Designing an antibody Fv against a Bacteroidales nucleotidyltransferase domain protein

The target is a polymerase beta nucleotidyltransferase domain-containing protein from Bacteroidales, possibly one domain of it: MYGLSDTVITDICSVFRSFPNIDKVLIFGSRAKGTYSEGSDIDLAAVGENITFNQLMDINIQIEDLGLLYKVDVVDYNKNVGTPIGEHIDRVGLLFYEKQ

The starting design is an antibody Fv: VH: QVQLVESGAEVKKPGSSVKVSCKASGGTLDSAVISWVRQAPGRGLEWMGRFNPKFEIANYAQNFPGRVTITADKSTSTVYMELRSLTSDDTAVYYCARTELETGEQVWGQGTMVTVSS VL: AIRMTQSPSTLSASVGDRVTITCRASQTVNKYLAWYQQKPGKAPKLLIYDASKLQSGVPSRFSGSGSGTEFTLTISSLQPDDFATYYCQQTLGGEDFTFGQGTRLEIK

Structure prediction before any mutation:
């Protein structure tokens, strides 16, 4: 899915599961559009209440600690609504993770 | 050729709630974003919130702390805005607007007058 | 919330005039600014987005400029259909999408 193995998806989702204020994560960029190559970045937008800069840093650190062969970029969806990035996410984005 | 039709005018007492509907015809909700904007008589425009039906994500103006809920029923292509704990300051025309994600095309409802009086 | 202030509050002009309306933000909104036109009893109409991009179907006599905290809407040659109230709106993410208080453009 998105050109990624189930193991990669599961490992990334496990990071987001440890942050109860994150309700959803959207995938965007080339992997959402289906225009990716093997080494394409994983572009993610976290949706949640009061996501702090420190949380985004912590999320990035935990994802880096997974040792994946991909660069994963995580942005705050709510901080980007109405901007070109937010409009791109709204247009091409797909649900990657949803809190149960 | 998408059109937005809002529910009819309402008269409400202070402390009550109002739920305004916005029905889209001629298009899907999932291809667009819905915004709510109000205007008190003789006053300017006030942004209330937006809703992305595809992901069911709402964003609300901070001037309405905990008072606004935006929801949708995709089976009827209808978006709802509920405003709670009404005061006379909430007397306004309430507009919905639809922005098509691919084209940026924007369509507005006709507005719903809500009058709050005792 | 980011405060948006328009000037002037009211503007009187004649058909054929060039008019300019100013919008100032209390903090930077980069280029994420829209302009709307509203006539009495009607819903607003989007004219300009991203400070300077003309919405489809809007006459080319309308133009927008600016970035950061100061923005202008210009009508190069005023037409009878242009007498209305104009609003700016900041659309920077992470905040409310606040409107200016409006500028009423009247016939002289």
């Amino acid at each position: 899915m998105y050109g990624l193995s189930d193991t990669v998806i599961t490992d990334i989702c496990s990071v987001f599961r440890s942050f109860p204020n994150i309700d959803k994560v959207l995938i965007f960029g080339s992997r959402a559009k289906g225009t990716y190559s093997e080494g394409s970045d994983i572009d993610l937008a976290a949706v949640g209440e009061n996501i702090t800069f420190n949380q985004l840093m912590d999320i990035n650190i935990q994802i880096e600690d997974l040792g994946l062969l991909y660069k994963v970029d995580v942005v705050d969806y709510n901080k980007n609504v109405g901007t070109p990035i937010g409009e791109h996410i709204d247009r091409v984005g797909l649900l990657f993770y949803e809190k149960q | 050729q998408v059109q937005l039709v809002e529910s009819g005018a309402e008269v409400k007492k202070p402390g009550s709630s109002v739920k305004v509907s916005c029905k889209a015809s001629g298009g899907t909700l999932d291809s667009a974003v819905i915004s709510w904007v109000r205007q008190a008589p003789g006053r300017g425009l006030e942004w209330m919130g937006r809703f992305n039906p595809k992901f069911e994500i709402a964003n609300y103006a901070q001037n309405f702390p905990g008072r606004v809920t935006i929801t949708a029923d995709k089976s009827t292509s209808t978006v709802y805005m509920e405003l709670r704990s009404l005061t006379s300051d909430d007397t306004a025309v309430y507009y919905c607007a639809r922005t098509e994600l691919e084209t940026g095309e924007q369509v507005w409802g006709q507005g719903t007058m809500v009058t709050v009086s005792s | 919330a980011i405060r948006m202030t328009q000037s002037p509050s009211t503007l009187s002009a004649s058909v054929g005039d060039r008019v300019t309306i100013t919008c100032r933000a209390s903090q930077t909104v980069n280029k994420y600014l829209a302009w709307y036109q509203q006539k009495p009893g009607k819903a607003p109409k989007l004219l300009i987005y991203d400070a300077s991009k003309l919405q489809s179907g809007v006459p080319s006599r309308f133009s927008g400029s600016g970035s950061g905290t100061e923005f202008t809407l210009t009508i190069s040659s005023l037409q009878p259909d242009d007498f209305a109230t104009y609003y700016c709106q900041q659309t920077l993410g992470g905040e409310d999408f606040t409107f200016g208080q409006g500028t009423r453009l009247e016939i002289k």

Numbering is sequential along each chain. H: marks the heavy chain, L: the light chain, and target residues have no prefix. All structures and effects come from comparing computed predictions, and none is measured.

CDR-H2 spans helical and strand residues of the target. H:R50 forms a salt bridge with D90, hydrogen-bonds to Y77 and rests against V81, while H:F55 and H:I57 cover a largely hydrophobic patch. CDR-H3 leans on D90 and R91, and the light chain meets the stretch from N78 to P84. Each trial mutates the reference, the best design so far.

1. Should we expect L:T91→K with L:E95→D to change binding? Yes, it is predicted to improve, and both mutations enter the reference. In CDR-L3, lysine only grazes V81, G82 and T83, as threonine did, and neither acid at L:95 keeps a steady contact. The contacts do not explain the gain.

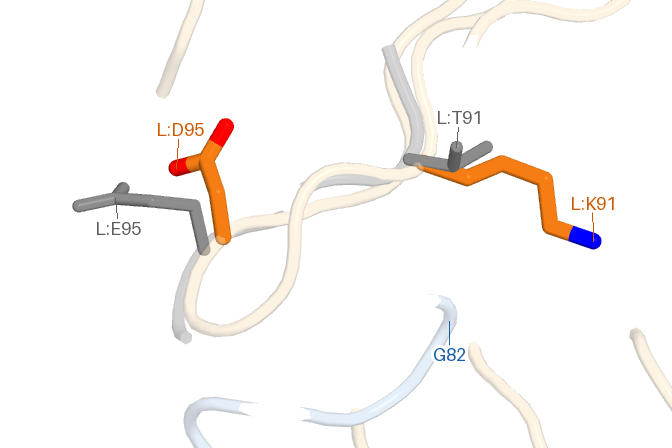
L:T91→K and L:E95→D with target G82; in close-ups, old side chains are gray, new ones orange and target residues blue. The close-ups each come from a single predicted structure, whose polar contacts are dashed; the text goes by what most predictions agree on, which may be fewer bonds.

2. Does H:R50→L with L:G94→V affect binding? It seems to: predicted binding weakens greatly, and the reference stays. The variant cannot be placed reliably. Leucine cannot supply arginine's bonds to D90 and Y77, and valine may strain the CDR-L3 backbone where it hydrogen-bonds to N78 and K79. Either could be responsible.

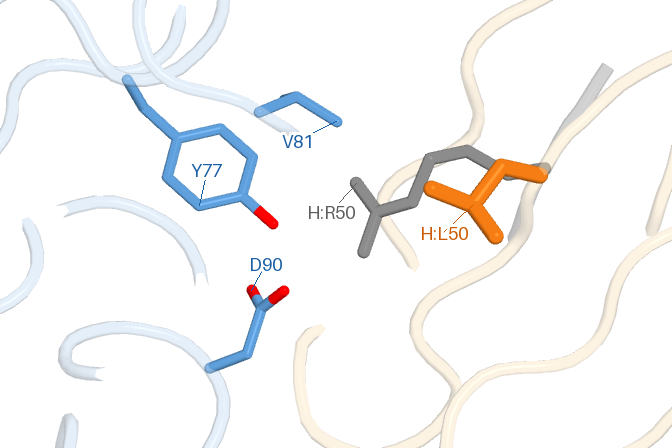
H:R50→L with target Y77, V81 and D90.

3. Does a variant with H:R50→I, H:K54→R, L:G93→V and L:G94→R gain or lose affinity? It loses much of its predicted affinity and is dropped. No dependable pose emerges, so any reason is an inference. Isoleucine removes the charge facing D90, arginine alters the group that bonded to G93's backbone, and two flexible glycines become bulky beside the target.

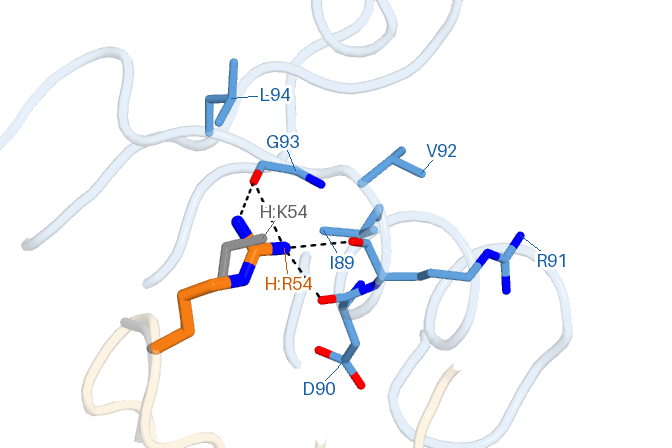
H:K54→R with the target stretch from I89 to L94.

4. Would H:F55→W with H:I57→R leave binding intact? No, modelled binding is far worse, so neither is kept. In the reference, phenylalanine lies against L26, G93 and L94, and isoleucine against V47 and Y77. A larger ring and a charge may fit this greasy surface poorly, though the variant's position is too uncertain to tell.

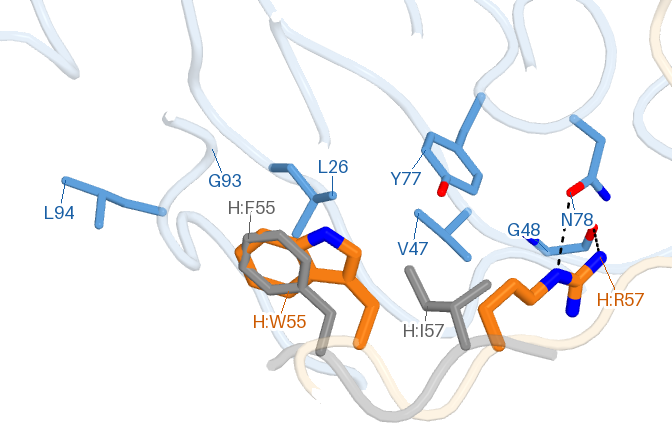
H:F55→W and H:I57→R with target residues including L26, V47, Y77 and L94.

5. Do H:V33→T, H:N52→V, H:G104→K and L:Y32→N together affect binding? They appear to: predicted binding improves, and all four join the reference. H:K104 reaches from CDR-H3 to form a salt bridge with E87, where glycine made no steady contact. That may outweigh H:52's lost hydrogen bond to D90, L:32's looser contact with T83 and P84, and a new approach of L:D50 to the like-charged E87. H:33 still just brushes D90. Meanwhile H:F55 gains contact with D90, and H:K54 shifts its hydrogen bond from G93's backbone to D90's. No mutation can be credited alone.

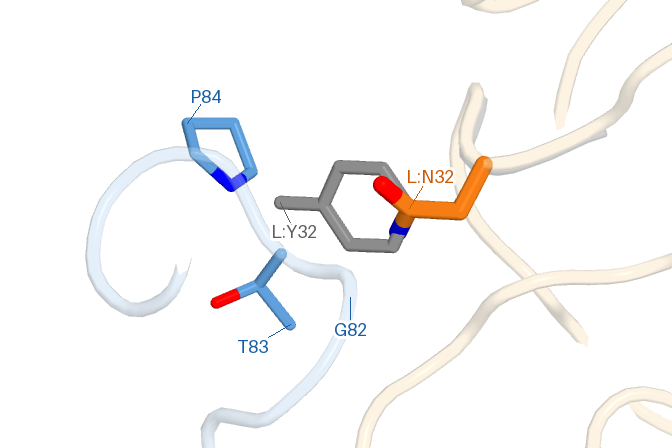
L:Y32→N with target G82, T83 and P84.

6. Does affinity rise or fall with H:E56→D, H:L101→Y, L:L92→H and L:F97→Y? It is predicted to fall, and the reference holds. H:Y101 lies against D90 and R91 as leucine did, while H:56 and L:92 remain marginal. L:Y97 keeps V81 and even adds a hydrogen bond to G82's backbone. The contacts leave the loss unexplained, and show that an extra bond does not guarantee a better design.

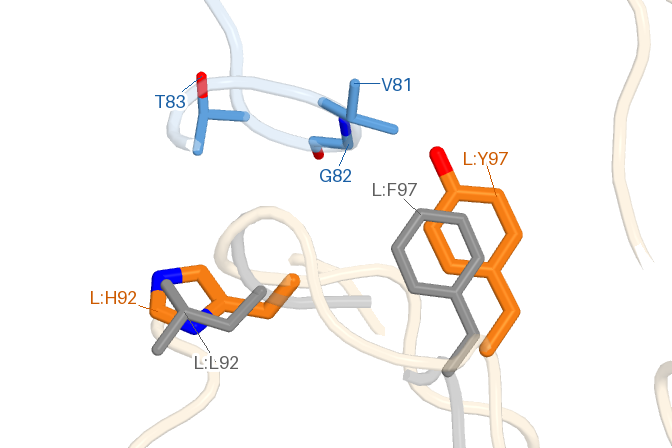
L:F97→Y and L:L92→H with target V81, G82 and T83.

7. Should we expect H:V52→M with H:L101→D to change binding? Yes, the prediction is much worse, and both are discarded. The complex has no trustworthy arrangement. Aspartate would put a negative charge where leucine rested against D90 and R91, possibly repelling D90. Methionine may crowd Y77 and D90, which valine only skimmed.

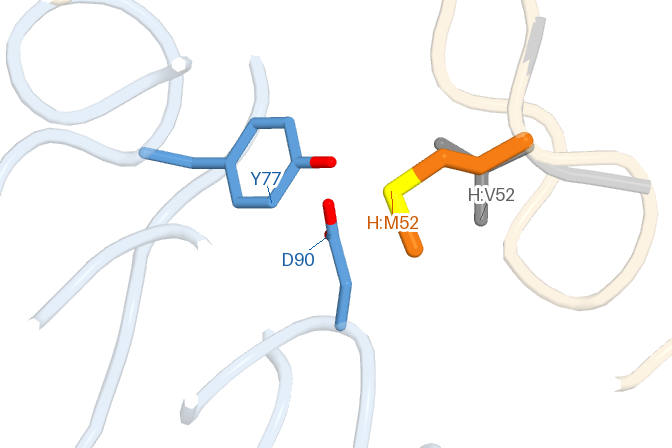
H:V52→M overlaid on the reference pose, with target Y77 and D90.

8. Does combining H:L101→K, L:K91→R, L:L92→I and L:G94→D affect binding? It seems to: computed binding weakens sharply, leaving the reference in place. Without a reliable pose, the cause stays open. Lysine brings a positive charge near R91 as well as D90, and aspartate may disturb L:94's backbone bond to N78. L:91 and L:92 had only light contacts to lose.

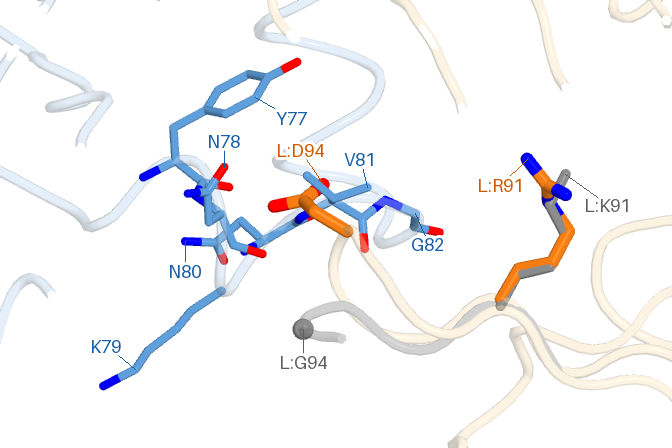
L:G94→D and L:K91→R overlaid on the reference pose, with the target stretch from Y77 to G82.

9. Does the variant with H:E102→R and L:G94→T gain or lose affinity? It is predicted to lose heavily and is set aside. The binder sits differently. H:102 leaves R91 for I61 and a salt bridge with D65, while L:94 trades its backbone bond to N78 for contact with F53 and a hydrogen bond to K79. Repulsion between the new arginine and R91 could contribute to the move.

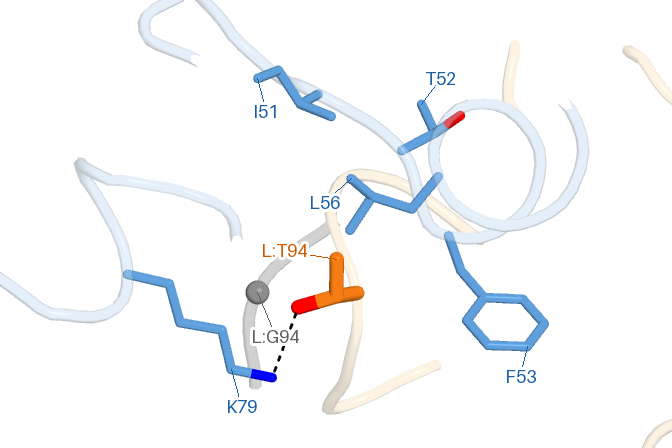
L:G94→T with target residues including F53 and K79, the reference binder overlaid on the variant's pose.

10. Would H:T33→W, H:R50→K, H:E56→Q and H:N59→T leave binding intact? No, predicted binding is far poorer, and none is retained. Tryptophan gains contact with E87 and a hydrogen bond to D90. Lysine preserves the D90 salt bridge and V81 contact but loses Y77's hydrogen bond, and threonine loses the bond to N78. H:56 stays peripheral, and H:K54 returns to G93. The losses suggest that charge alone may not replace arginine's broad hydrogen-bonding head.

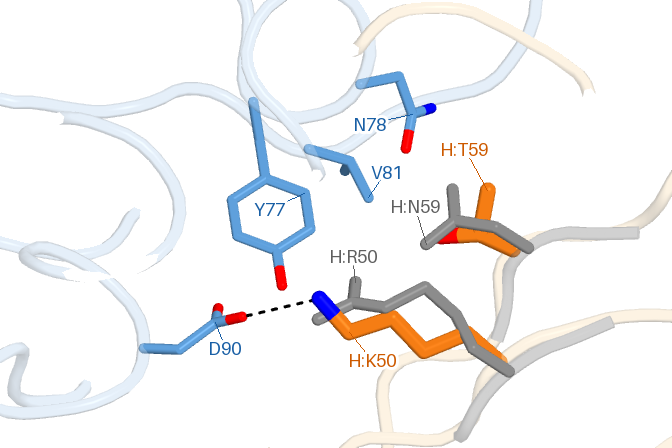
H:R50→K and H:N59→T with target Y77, N78, V81 and D90.

11. Do H:S31→G, H:T33→I, L:K91→T and L:F97→Y affect binding? They seem to: modelled binding drops steeply, so the reference stands. H:31 remains out of contact, and H:33 still skims D90. Threonine at L:91 retains only a faint touch on G82, and tyrosine at L:97 loosens phenylalanine's hold on V81. Weaker coverage of this target loop is a possible cause.

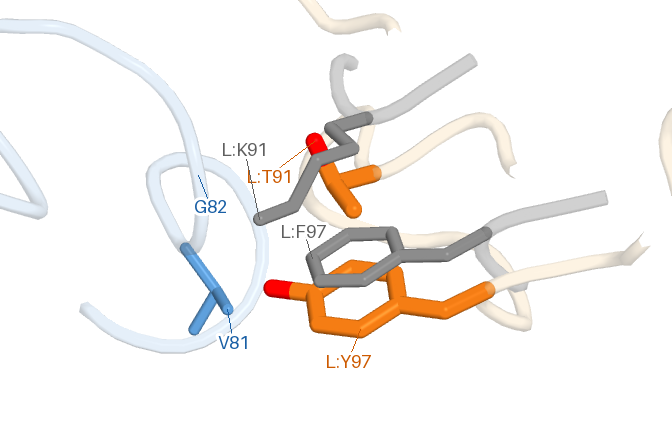
L:F97→Y and L:K91→T with target V81 and G82.

12. Does affinity rise or fall with L:N32→H, L:L92→Y, L:G94→H and L:F97→M? Neither: predicted affinity is about the same, and the reference is kept. L:H32 gains a hydrogen bond to G82's backbone, and L:H94 replaces glycine's backbone bond with packing against N78 and V81. Methionine and tyrosine only brush V81. Gains and losses may cancel, and glycine is evidently not indispensable at L:94.

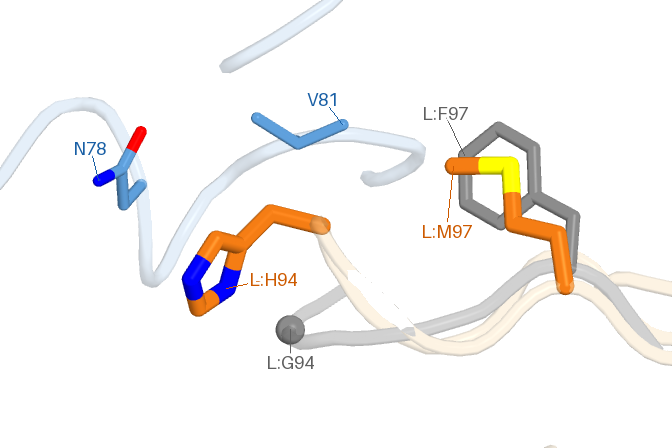
L:G94→H and L:F97→M with target N78 and V81, the reference binder overlaid on the variant's pose.

13. Should we expect H:E100→D with L:N32→A to change binding? No, predicted binding stays roughly level, and the reference is unchanged. Neither acid at H:100 engages the target steadily. Alanine gives up asparagine's faint contacts with G82, T83 and P84, which suggests they contribute little.

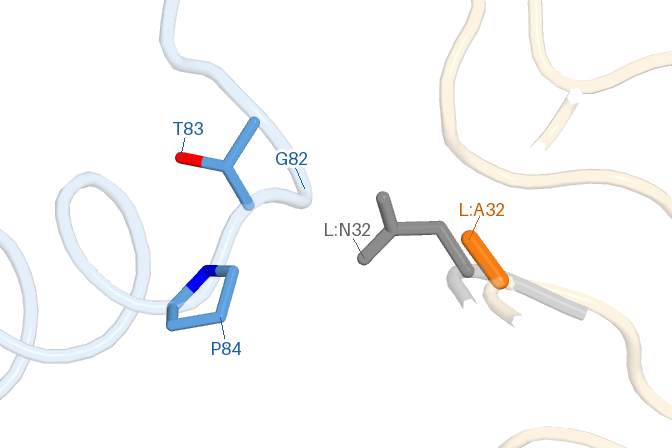
L:N32→A with target G82, T83 and P84.

14. Does H:F55→V with L:G94→F affect binding? It appears to: predicted binding weakens, and the variant is passed over. Valine keeps L26 and G93 and gains a backbone hydrogen bond to K24, but no longer covers D90 or L94. L:F94 rests against K79 without the backbone bond to N78. H:K54 swaps its bonds to the D90 and R91 backbones for packing against R91 and V92. The new contacts apparently fail to repay those lost.

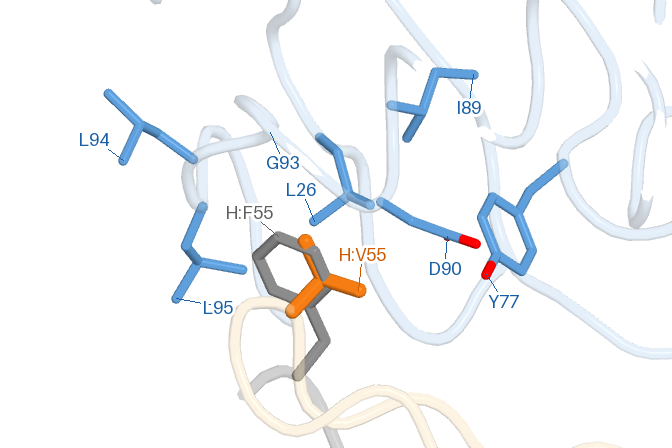
H:F55→V with target residues including L26, D90, G93 and L94.

15. Does the variant with H:T28→S and L:L92→Q gain or lose affinity? It gains predicted affinity and becomes the reference. H:28, in CDR-H1, has no steady contact before or after. Glutamine at L:92 grazes V81 and drops leucine's faint contact with T83. A polar side chain may suit this edge, but the contacts offer no clear explanation.

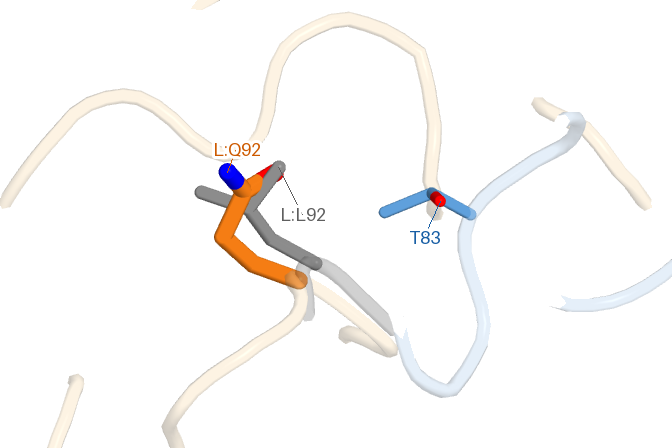
L:L92→Q with target T83.

The best design carries the mutations from trials 1, 5 and 15. Its interface is confidently modelled, and it is predicted to bind far better than the start: VH: QVQLVESGAEVKKPGSSVKVSCKASGGSLDSATISWVRQAPGRGLEWMGRFVPKFEIANYAQNFPGRVTITADKSTSTVYMELRSLTSDDTAVYYCARTELETKEQVWGQGTMVTVSS VL: AIRMTQSPSTLSASVGDRVTITCRASQTVNKNLAWYQQKPGKAPKLLIYDASKLQSGVPSRFSGSGSGTEFTLTISSLQPDDFATYYCQQKQGGDDFTFGQGTRLEIK

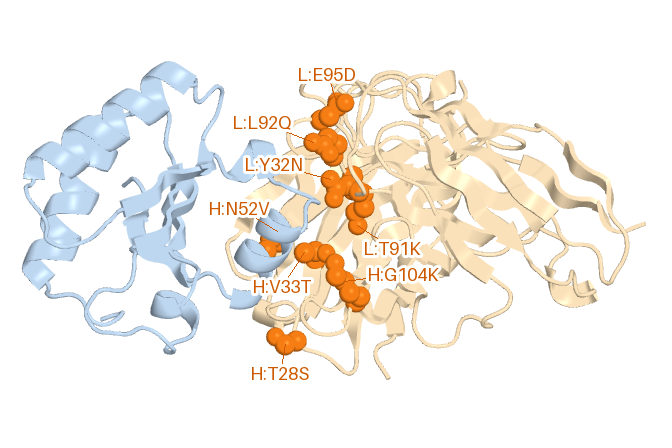
The final complex, with the target pale blue, the binder pale orange and side chains that differ from the start as orange spheres.

What does this target want? Since mutations came in groups, each preference is an inference. The predictions favor arginine at H:50 linking D90, Y77 and V81, with H:N59 bonding to N78 and H:K54 to the D90 and R91 backbones. They favor hydrophobic H:F55 and H:I57 over L26, L94, V47 and Y77. In CDR-H3, they favor leucine at H:101 against D90 and R91, glutamate at H:102 beside R91, and lysine at H:104 opposite E87.

On the light chain, they favor L:K91 and L:F97 against the V81–G82 loop, with glycines at L:93 and L:94 offering backbone bonds to V81 and N78. Histidine at L:94 is tolerated in one combination, and L:32 accepts varied side chains. The predictions argue against replacing H:R50, putting charge at H:57 or H:101, reversing the charge at H:102, resizing H:F55 or using tyrosine at L:97.